Editing a minibinder against endoribonuclease YbeY

Target, YbeY from an Acidobacteriota bacterium: MINVEVTGPAVPRFPRREIGDFVRAVLQWSGGRSRPPVSRKRSAAEAAAAPQVDEVSIAFVDDASMRSLNKKFRGKNKTTDVLTFPGEAPFLGDIVISLDQARRQARDERHSLATEVRYLILHGILHALGFDHETDDGEMNALEMKMRAKVGLR

Starting binder, 70 residues: MSKEERPTPEQVLKAGRELRREYNGRPRKEYRRRNITIDFFLFWIENEDRGLTLAELVAEFRRKLEEEAR

Predicted starting complex, target first:
């Protein structure tokens, strides 16, 4: 069972237990348990390549804290909605979410704060797993949309 | 000489994660409600102009953390 640490202010109508359950669902579906290699027996290093996640941290912060983190870590003097600090297996990393930004985005998208937080967690997890817009045009976007459907998000 | 004594963001993150694991193992629930990793990183940012070493930062943050938990 993946240990999900949830810290920071409470999210209205999204208790920490449910956040943990959602995170586990996302990670279970994302293929953190992809099918084992069928016939690759050549090297011990290759056998250890599969990521095995047993812990992840979700941290909710305000805009002031996010601005400071984003400036120091990314060099951008502005707030953002999600900032991911990748870990080393079996620790996925720290996914940091600004609740202030999430509230504004929920309002703009006309859905609940809890729904917006689910979206941001999903997005942060994909980044922590190493997905980005690198070479496969739209690969992360396509995966993200597919996973939203699987976990009941639009 | 002192440039190598300044913590890097990666070192601060690693130390904060170690602090979190240490304090989450203690019986006080208040430690587990905080994101100690992030709080330590923010503590570093707030005190960057003081030129503290990583060891000094950790020592000061421990005192702050324990005082706030009392």
């Amino acid at each position: 069972m993946i240990n999900v640490e949830v810290t920071g202010p409470a999210v209205p109508r999204f208790p920490r237990r449910e956040i943990g359950d959602f995170v586990r669902a996302v990670l279970q579906w994302s293929g953190g348990r992809s099918r084992p290699p069928v016939s690759r027996k050549r090297s011990a290093a290759e056998a250890a390549a599969a990521p095995q996640v047993d812990e992840v941290s979700i941290a909710f912060v305000d805009d002031a804290s996010m601005r400071s983190l984003n400036k120091k870590f990314r060099g951008k003097n502005k707030t953002t909605d999600v900032l991911t600090f990748p870990g080393e297996a079996p620790f996925l990393g720290d996914i940091v979410i600004s609740l202030d930004q999430a509230r504004r985005q929920a309002r703009d998208e006309r859905h609940s704060l809890a729904t917006e937080v689910r979206y941001l967690i999903l997005h942060g997890i994909l980044h922590a797993l190493g997905f980005d817009h690198e070479t496969d045009d739209g690969e992360m976007n396509a995966l993200e949309m597919k996973m939203r459907a699987k976990v009941g998000l639009r | 000489m002192s440039k190598e004594e300044r913590p890097t963001p990666e070192q601060v993150l690693k130390a904060g994660r170690e602090l979190r694991r240490e304090y989450n193992g203690r019986p006080r629930k208040e430690y587990r409600r905080r994101n100690i990793t992030i709080d330590f990183f923010l503590f570093w940012i707030e005190n960057e102009d003081r030129g503290l070493t990583l060891a000094e930062l950790v020592a000061e943050f421990r005192r702050k953390l324990e005082e706030e938990a009392r």

The site on the target includes a helical face (Ser65, Ser68, Leu69, Lys72, Phe73) and strands bearing acidic Glu5, Glu55 and Asp94, polar Thr7 and Ser57, and nonpolar Ala59, Phe85 and Val96. The binder meets it with its first and third helices and a loop. All structures and binding outcomes here come from a model, not from measurement. Each variant edits the template, the best binder so far, and is compared with it.

Variant 1. Binder Phe41 and Ile45, in the third helix, both touch target Lys72, and reach Leu69 and Ser68 respectively. What follows from lysine in place of Phe41 and tyrosine in place of Ile45? Prediction: a loss. Tyr45 keeps its partners, while Lys41 pairs with target Asp94 but lies against Leu69, Phe73 and Phe85. A charge probably suits those oily neighbours poorly.

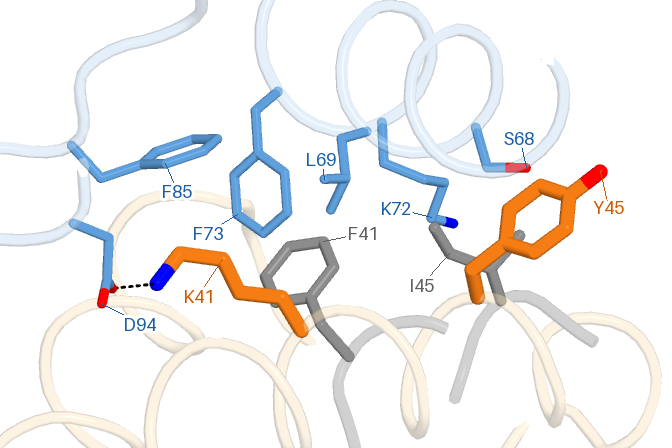
Lysine at 41 and tyrosine at 45 near target Leu69, Lys72, Phe73 and Asp94, with old side chains gray, new ones orange and target residues blue. Only one of the repeated predictions is pictured each time, with dashes for its possible hydrogen bonds; the text follows the consensus of the predictions, so the two can differ.

Variant 2. Binder Leu42 rests on target Ser65 and Leu69. How does tyrosine in place of Leu42 fare, together with arginine in place of Ile45? Prediction: a large loss. The model cannot place the binder reliably, so contacts offer no explanation. Arg45 might repel target Lys72, or Tyr42 might fit badly.

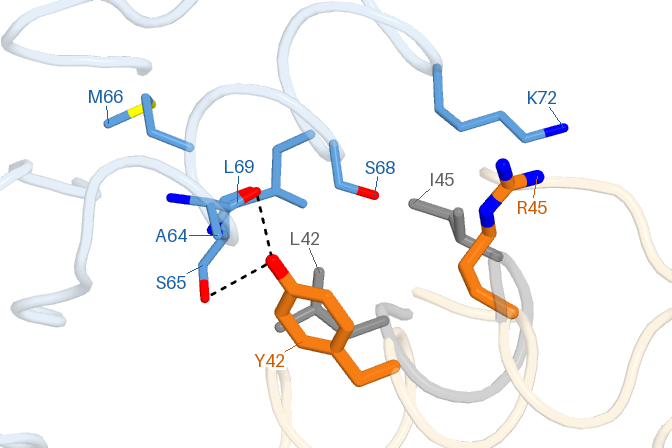
Tyrosine at 42 and arginine at 45, with target Ser65, Ser68, Leu69 and Lys72.

Variant 3. In the first helix, binder Arg20 forms salt bridges with target Glu5, Glu55 and Asp94; loop residue Arg34 only grazes Glu5 and Thr7. What about glutamine in place of Arg20 and tyrosine in place of Arg34? Prediction: the variant scores below the template. Neither new residue holds a lasting contact. Removing positive charge from an acidic patch is the likely cost.

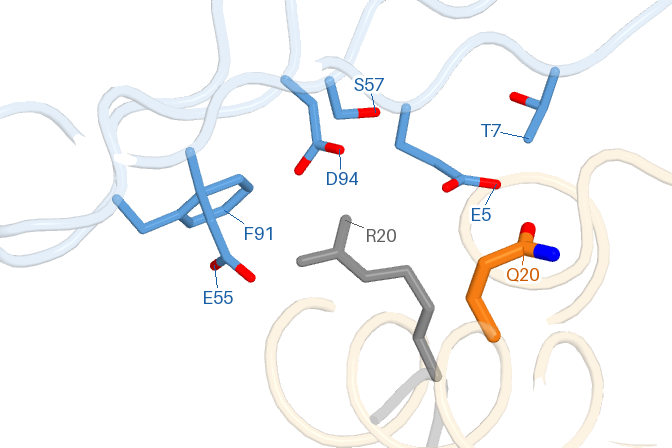
Glutamine at 20, with target Glu5, Glu55 and Asp94.

Variant 4. Binder Arg17 bonds to target Asp94 and the backbone of Phe85 and Pro86, Asn24 hydrogen-bonds to Glu5, and Ile38 touches Val96. What happens with alanine in place of both Arg17 and Asn24, methionine in place of Ile38 and tryptophan in place of Leu42? Prediction: little change. The binder shifts and the alanines forfeit those bonds, but Met38 adds target Leu69, Phe85 and Asp94, and Trp42 adds Val61. Broader packing may compensate.

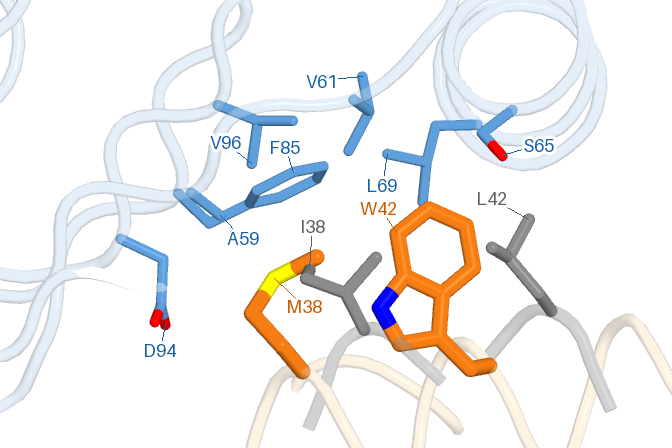
Methionine at 38 and tryptophan at 42, with target Val61, Leu69, Phe85 and Val96.

Variant 5. Binder loop residue Asn35 hydrogen-bonds to target Thr7 and Ser57. Consider isoleucine in place of Asn35, lysine in place of Arg17, histidine in place of Leu42 and glutamine in place of Ile45: how does binding respond? Prediction: the effect is negative. In a shifted pose, Ile35 packs without hydrogen bonds and Lys17 keeps only the bond to target Pro86. His42 and Gln45 bond to target Ser65 and Ser68, but position 42 leaves Leu69, perhaps a poor exchange.

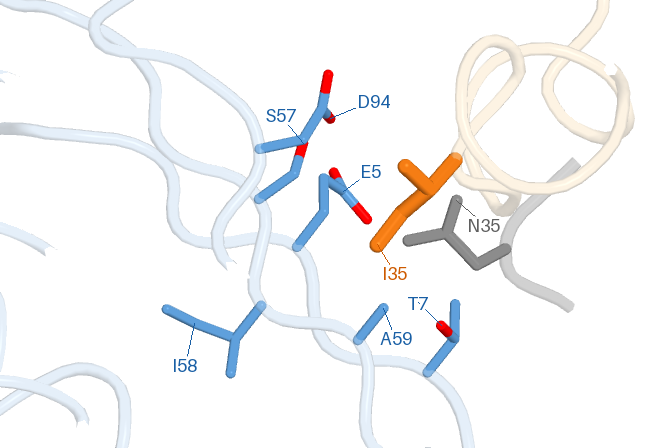
Isoleucine at 35, with target Thr7, Ser57 and Ala59.

Variant 6. Binder Leu13, in the first helix, leans on target Phe85. What does tyrosine in place of both Leu13 and Leu42 do? Prediction: a far poorer predicted binder. Both tyrosines keep the packing and add hydrogen bonds, Tyr13 to target Phe85 and Asp94, Tyr42 to Ser65. Binder Arg17 loses its bonds, though variant 4 tolerates that, so contacts explain little. Tyr42, shared with variant 2, is a suspect.

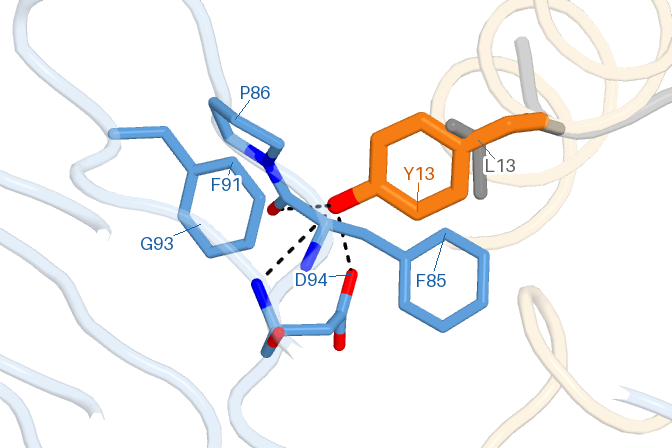
Tyrosine at 13, with target Phe85, Pro86 and Asp94.

Variant 7. Binder Asn35 bonds to the target's strands and Leu42 packs against its helix. What comes of leucine in place of Asn35 and threonine in place of Leu42? Prediction: a loss. Leu35 touches target Thr7 and Ser57 without bonding, and Thr42 loses steady contact, probably being too short. The binder shifts, and its Arg20 and Asn24 release target Glu5, as in variant 5.

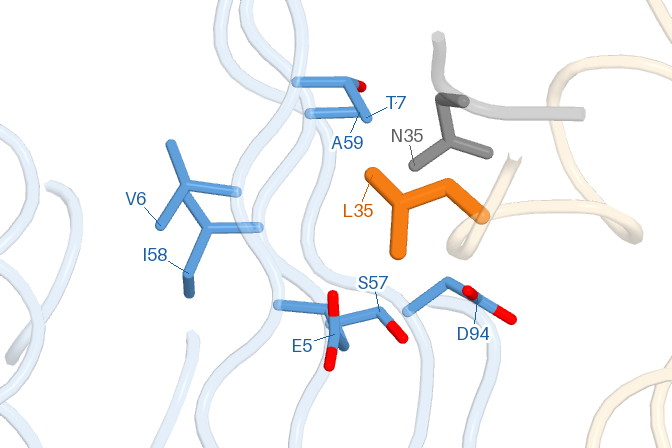
Leucine at 35, with target Glu5, Thr7, Ser57 and Ala59.

Variant 8. Binder Asn24, in the first helix, hydrogen-bonds to target Glu5, while Arg33, in the second, brushes Thr7 and Gly8. What is the effect of arginine in place of Asn24 and glutamine in place of Arg33? Prediction: a gain, and both edits enter the template. Arg24 forms salt bridges with target Glu5 and Glu55, the likely source, since Gln33 remains marginal. Binder Asn35 also gains target Asp94, and Ile38 gains Phe85.

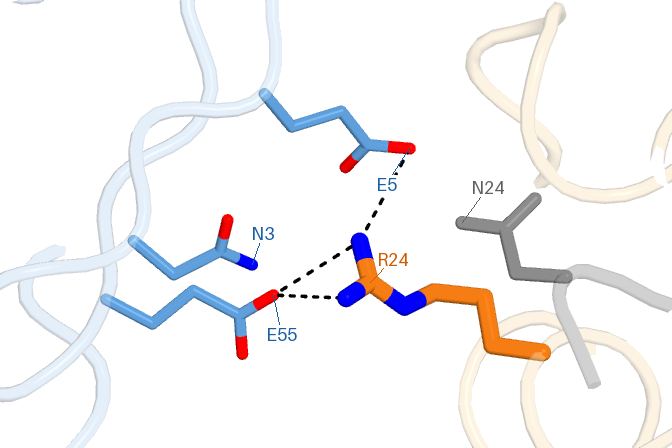
Arginine at 24, with target Asn3, Glu5 and Glu55.

Variant 9. Binder Arg24 pairs with target Glu5 and Glu55; loop residue Arg26 has no regular partner. How do histidine in place of Arg24 and leucine in place of Arg26 compare? Prediction: the variant scores below the template. His24 makes just a hydrogen bond to target Glu5, and Leu26 stays clear. Shorter and mostly neutral, histidine seems a poor substitute beside these acids.

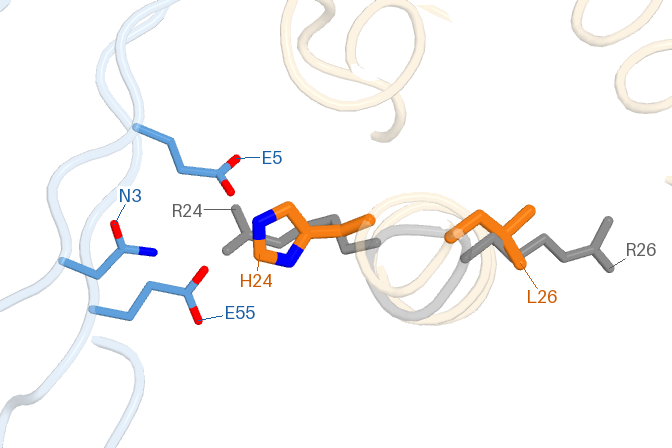
Histidine at 24 and leucine at 26, with target Glu5 and Glu55.

Variant 10. Binder Pro9, in the first helix, touches target Phe73, and Arg20 now pairs with Glu5 and Glu55 and rests on Phe91. What about asparagine in place of Pro9 and lysine in place of Arg20? Prediction: no clear change. Asn9 keeps target Phe73 and bonds to the Lys72 backbone, while Lys20 pairs with Glu5 and Asp94. Either positive side chain appears to serve.

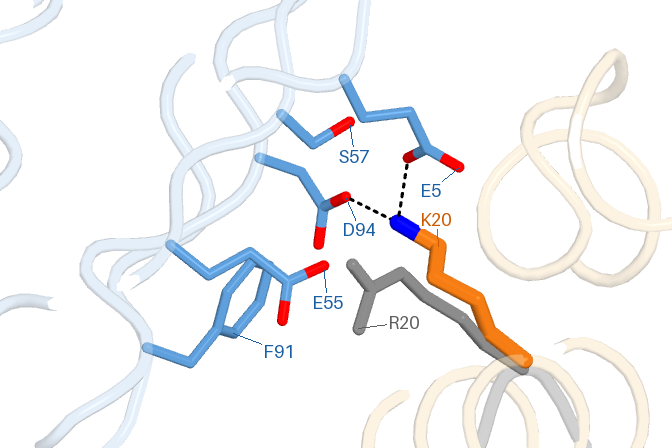
Lysine at 20, with target Glu5, Glu55 and Asp94.

Variant 11. Binder Arg17 contacts target Phe85, Pro86, Phe91 and Asp94, and Ile38 sits on Phe85 and Val96. Do lysine in place of Arg17 and leucine in place of Ile38 alter binding? Prediction: the effect is about neutral. Lys17 retains only the target Pro86 bond, and Leu38 trades Phe85 for Leu69, staying in nonpolar company. A new salt bridge from binder Arg21 to target Glu88 may offset the lost bonds.

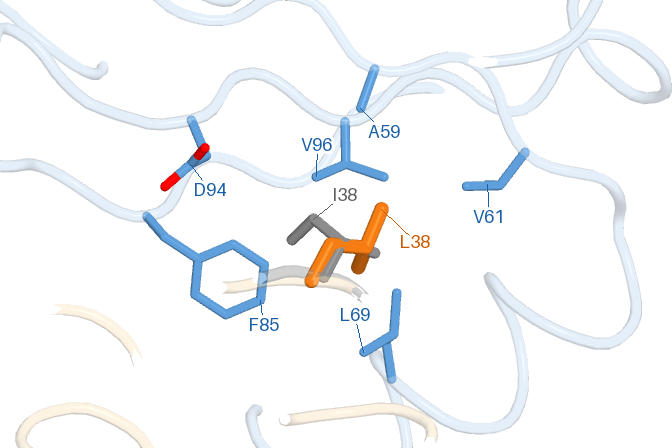
Leucine at 38, with target Leu69, Phe85 and Val96.

Variant 12. In the third helix, binder Ile45 covers target Ser68, Leu69 and Lys72, and Glu48 pairs with Lys72. What results from valine in place of both Ile45 and Glu48? Prediction: a large loss. Val45 reaches only target Lys72, and Val48 hardly meets it. Reduced packing and the missing salt bridge may both matter.

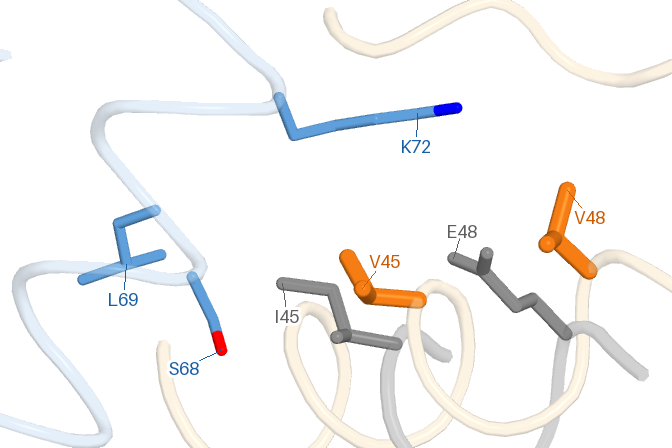
Valines at 45 and 48, with target Ser68, Leu69 and Lys72.

Variant 13. Binder Arg20 engages the target's acids, Ile38 touches its Phe85 and Val96, and Gln33 and Arg34 skim its Thr7. What follows from glutamine in place of Arg20, asparagine in place of Gln33, lysine in place of Arg34 and alanine in place of Ile38? Prediction: a much poorer predicted binder. No dependable binding arrangement emerges. Losing charge at 20 and nonpolar bulk at 38 is a plausible cause.

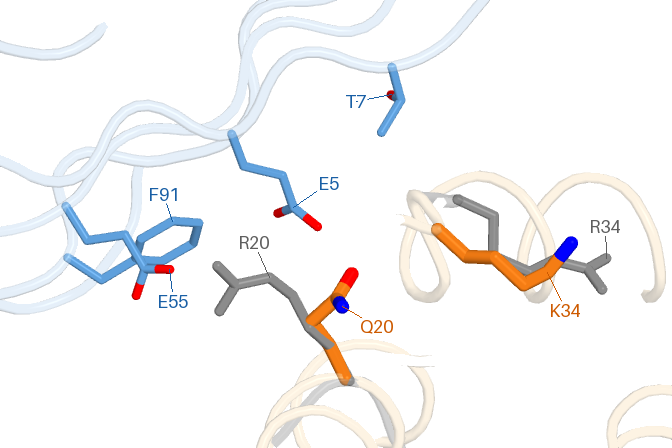
Glutamine at 20 and lysine at 34, laid onto the template's pose, with target Glu5, Thr7 and Glu55.

Variant 14. Binder Arg17 bonds to target Phe85, Pro86 and Asp94, and Asn35 now bonds to Ser57 and Asp94. How do isoleucine in place of Arg17 and glycine in place of Asn35 fare? Prediction: level with the template. Ile17 touches target Gly87 and Glu88, and the Gly35 backbone bonds to Thr7. Binder Arg21 and Thr37 pick up target Glu88 and Asp94, so neighbours may cover for both lost side chains.

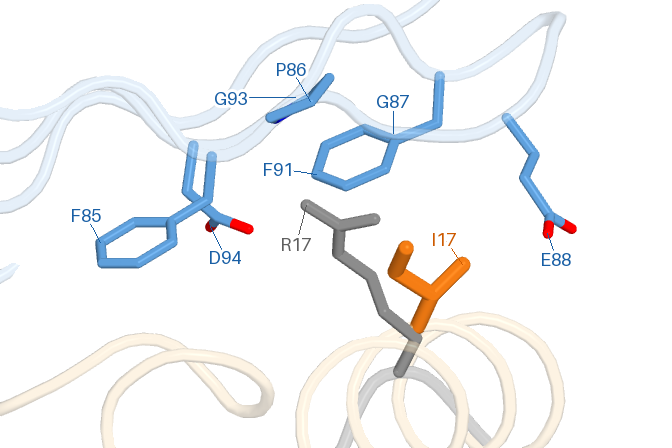
Isoleucine at 17, with target Pro86, Gly87, Glu88 and Asp94.

Variant 15. Binder Phe41 now packs against target Leu69, Phe73 and Phe85, Arg20 meets the acids, and Pro7 and Asp39 lack steady partners. What happens with arginine in place of Pro7, lysine in place of Arg20, and leucine in place of both Asp39 and Phe41? Prediction: essentially no change. Lys20 again pairs with target Glu5 and Asp94, and positions 7 and 39 remain unengaged. Leu41 keeps target Leu69 and Phe73, apparently enough nonpolar contact.

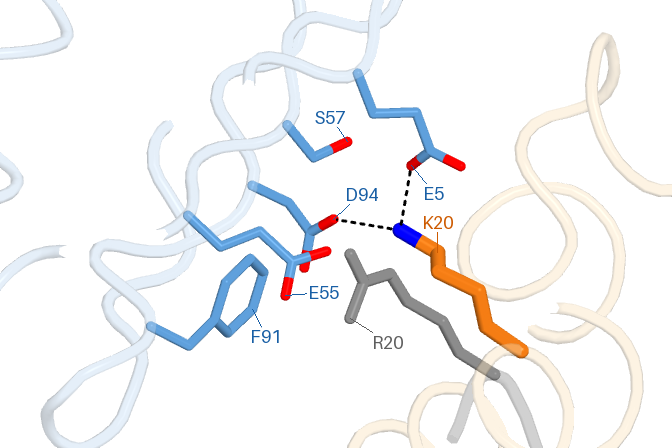
Lysine at 20, with target Glu5, Ser57 and Asp94.

Variant 16. Binder Arg20 and Glu48 form salt bridges, Leu42 touches target Ser65 and Leu69, and Gln33 is peripheral. What about methionine in place of Arg20, Gln33 and Glu48, with arginine in place of Leu42? Prediction: the effect is strongly negative. The binder's placement becomes uncertain, leaving no contacts to read. Neutralizing two charged positions while putting a charge beside target Leu69 could account for it.

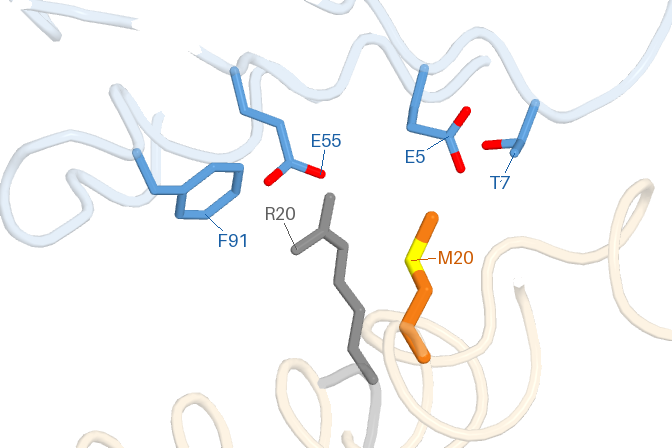
Methionine at 20, with target Glu5, Glu55 and Phe91.

Variant 17. Binder Leu13 and Arg17 meet target Phe85, Leu42 meets Ser65 and Leu69, and Glu48 meets Lys72. What comes of lysine in place of Leu13, alanine in place of Arg17, isoleucine in place of Leu42 and aspartate in place of Glu48? Prediction: neither gain nor loss. Lys13 packs against target Phe73 and Phe85, Ile42 keeps its partners, and Asp48 preserves the salt bridge. Ala17 makes no lasting contact, again suggesting that Arg17 is dispensable.

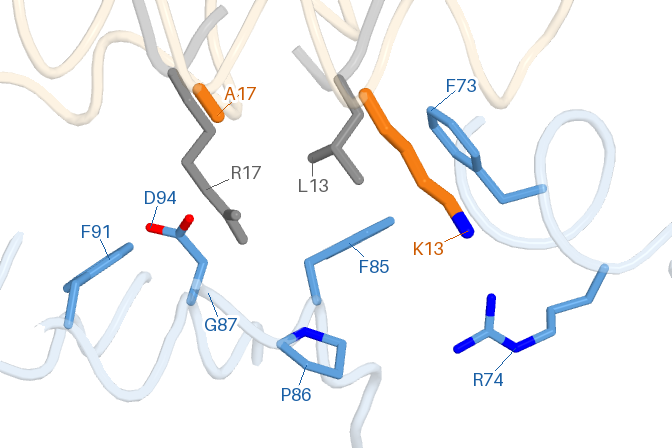
Alanine at 17 and lysine at 13, with target Phe73, Phe85 and Asp94.

Variant 18. Binder Pro9 touches target Phe73, Leu13 touches Phe85, Arg20 pairs with Glu5 and Glu55, and third-helix Glu46 has no steady partner. How does binding respond to asparagine in place of Pro9, isoleucine in place of Leu13, lysine in place of Arg20 and lysine in place of Glu46? Prediction: a better predicted binder, so all four edits join the template. Asn9 keeps target Phe73, Ile13 spans Phe73 and Phe85, and Lys20 bonds to Glu5, Asp94 and Ser57. The edits at 9 and 20 are neutral together in variant 10, which points to Ile13's packing or Lys46's charge, though Lys46 makes no steady contact.

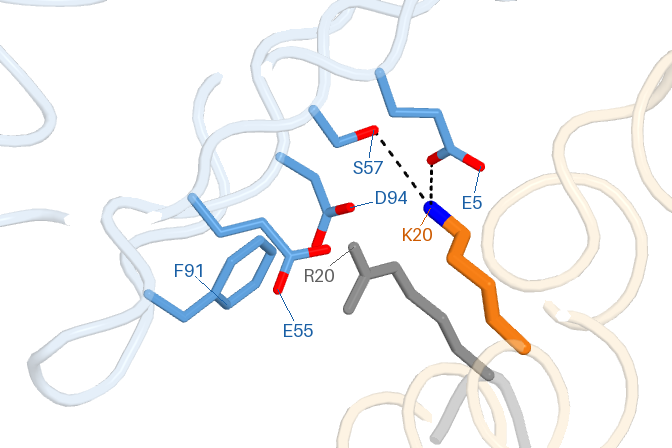
Lysine at 20, with target Glu5, Glu55, Ser57 and Asp94.

Variant 19. Binder Phe41 lies on target Leu69, Phe73 and Phe85, Glu48 pairs with Lys72, Arg32 grazes Thr7, and Arg6 is unengaged. What do histidine in place of Arg6, lysine in place of Arg32, tryptophan in place of Phe41 and aspartate in place of Glu48 do? Prediction: about even with the template. Trp41 keeps its partners and adds target Asp94, Asp48 holds Lys72, and His6 and Lys32 stay clear. Preserving the chemistry at 41 and 48 seems sufficient.

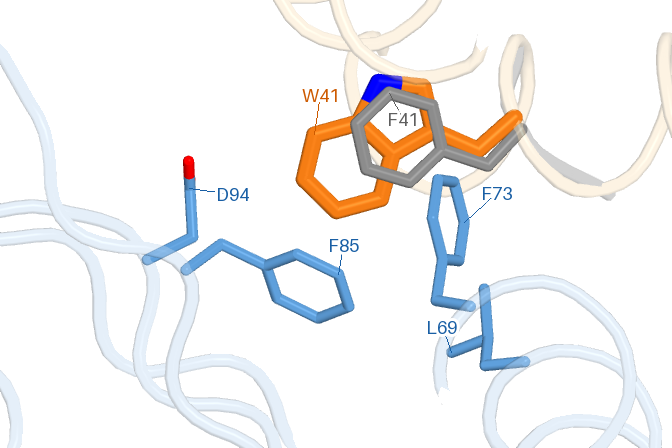
Tryptophan at 41, with target Leu69, Phe73, Phe85 and Asp94.

The best design is variant 18, a large predicted gain over the start with a confidently modelled interface. It carries binder Asn9, Ile13, Lys20, Arg24, Gln33 and Lys46.

Final binder: MSKEERPTNEQVIKAGRELKREYRGRPRKEYRQRNITIDFFLFWIKNEDRGLTLAELVAEFRRKLEEEAR

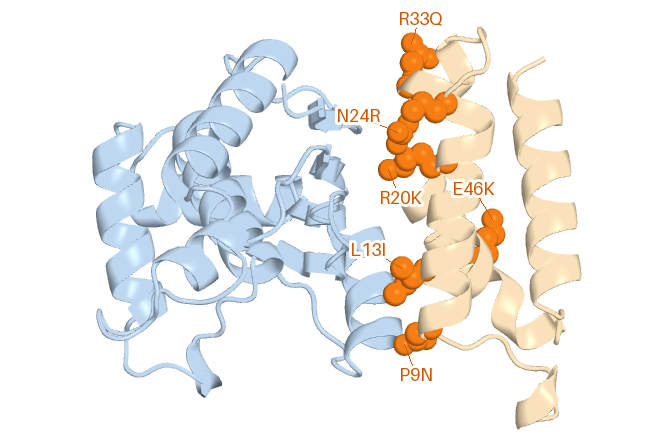
The whole final complex, with the target pale blue, the binder pale orange and side chains that differ from the start as orange spheres.

For this target, the predictions favor opposite charges flanking a nonpolar centre. Binder position 20 does best with lysine or arginine, and 24 with arginine, facing target Glu5, Glu55 and Asp94. Position 48 favors glutamate or aspartate opposite target Lys72. Between them, the favored residues are isoleucine at 13, isoleucine, leucine or methionine at 38, phenylalanine, leucine or tryptophan at 41, leucine or isoleucine at 42, and isoleucine at 45. Together these cover target Leu69, Phe73, Phe85 and Val96, while binder Trp44, never edited, lies on Lys72 and Phe73. Binder position 17 is tolerant despite its many contacts, and 35 accepts asparagine or glycine.

The predictions argue against uncharged residues at 20 or 48, histidine at 24, tyrosine at 13, leucine or isoleucine at 35, alanine at 38, lysine at 41, and the replacements tried at 45. At 42 they disfavor tyrosine, histidine, threonine and arginine; tryptophan is tolerated in a shifted pose, so size alone is unlikely to be the problem. Every variant combines edits, so each single-position preference remains an inference.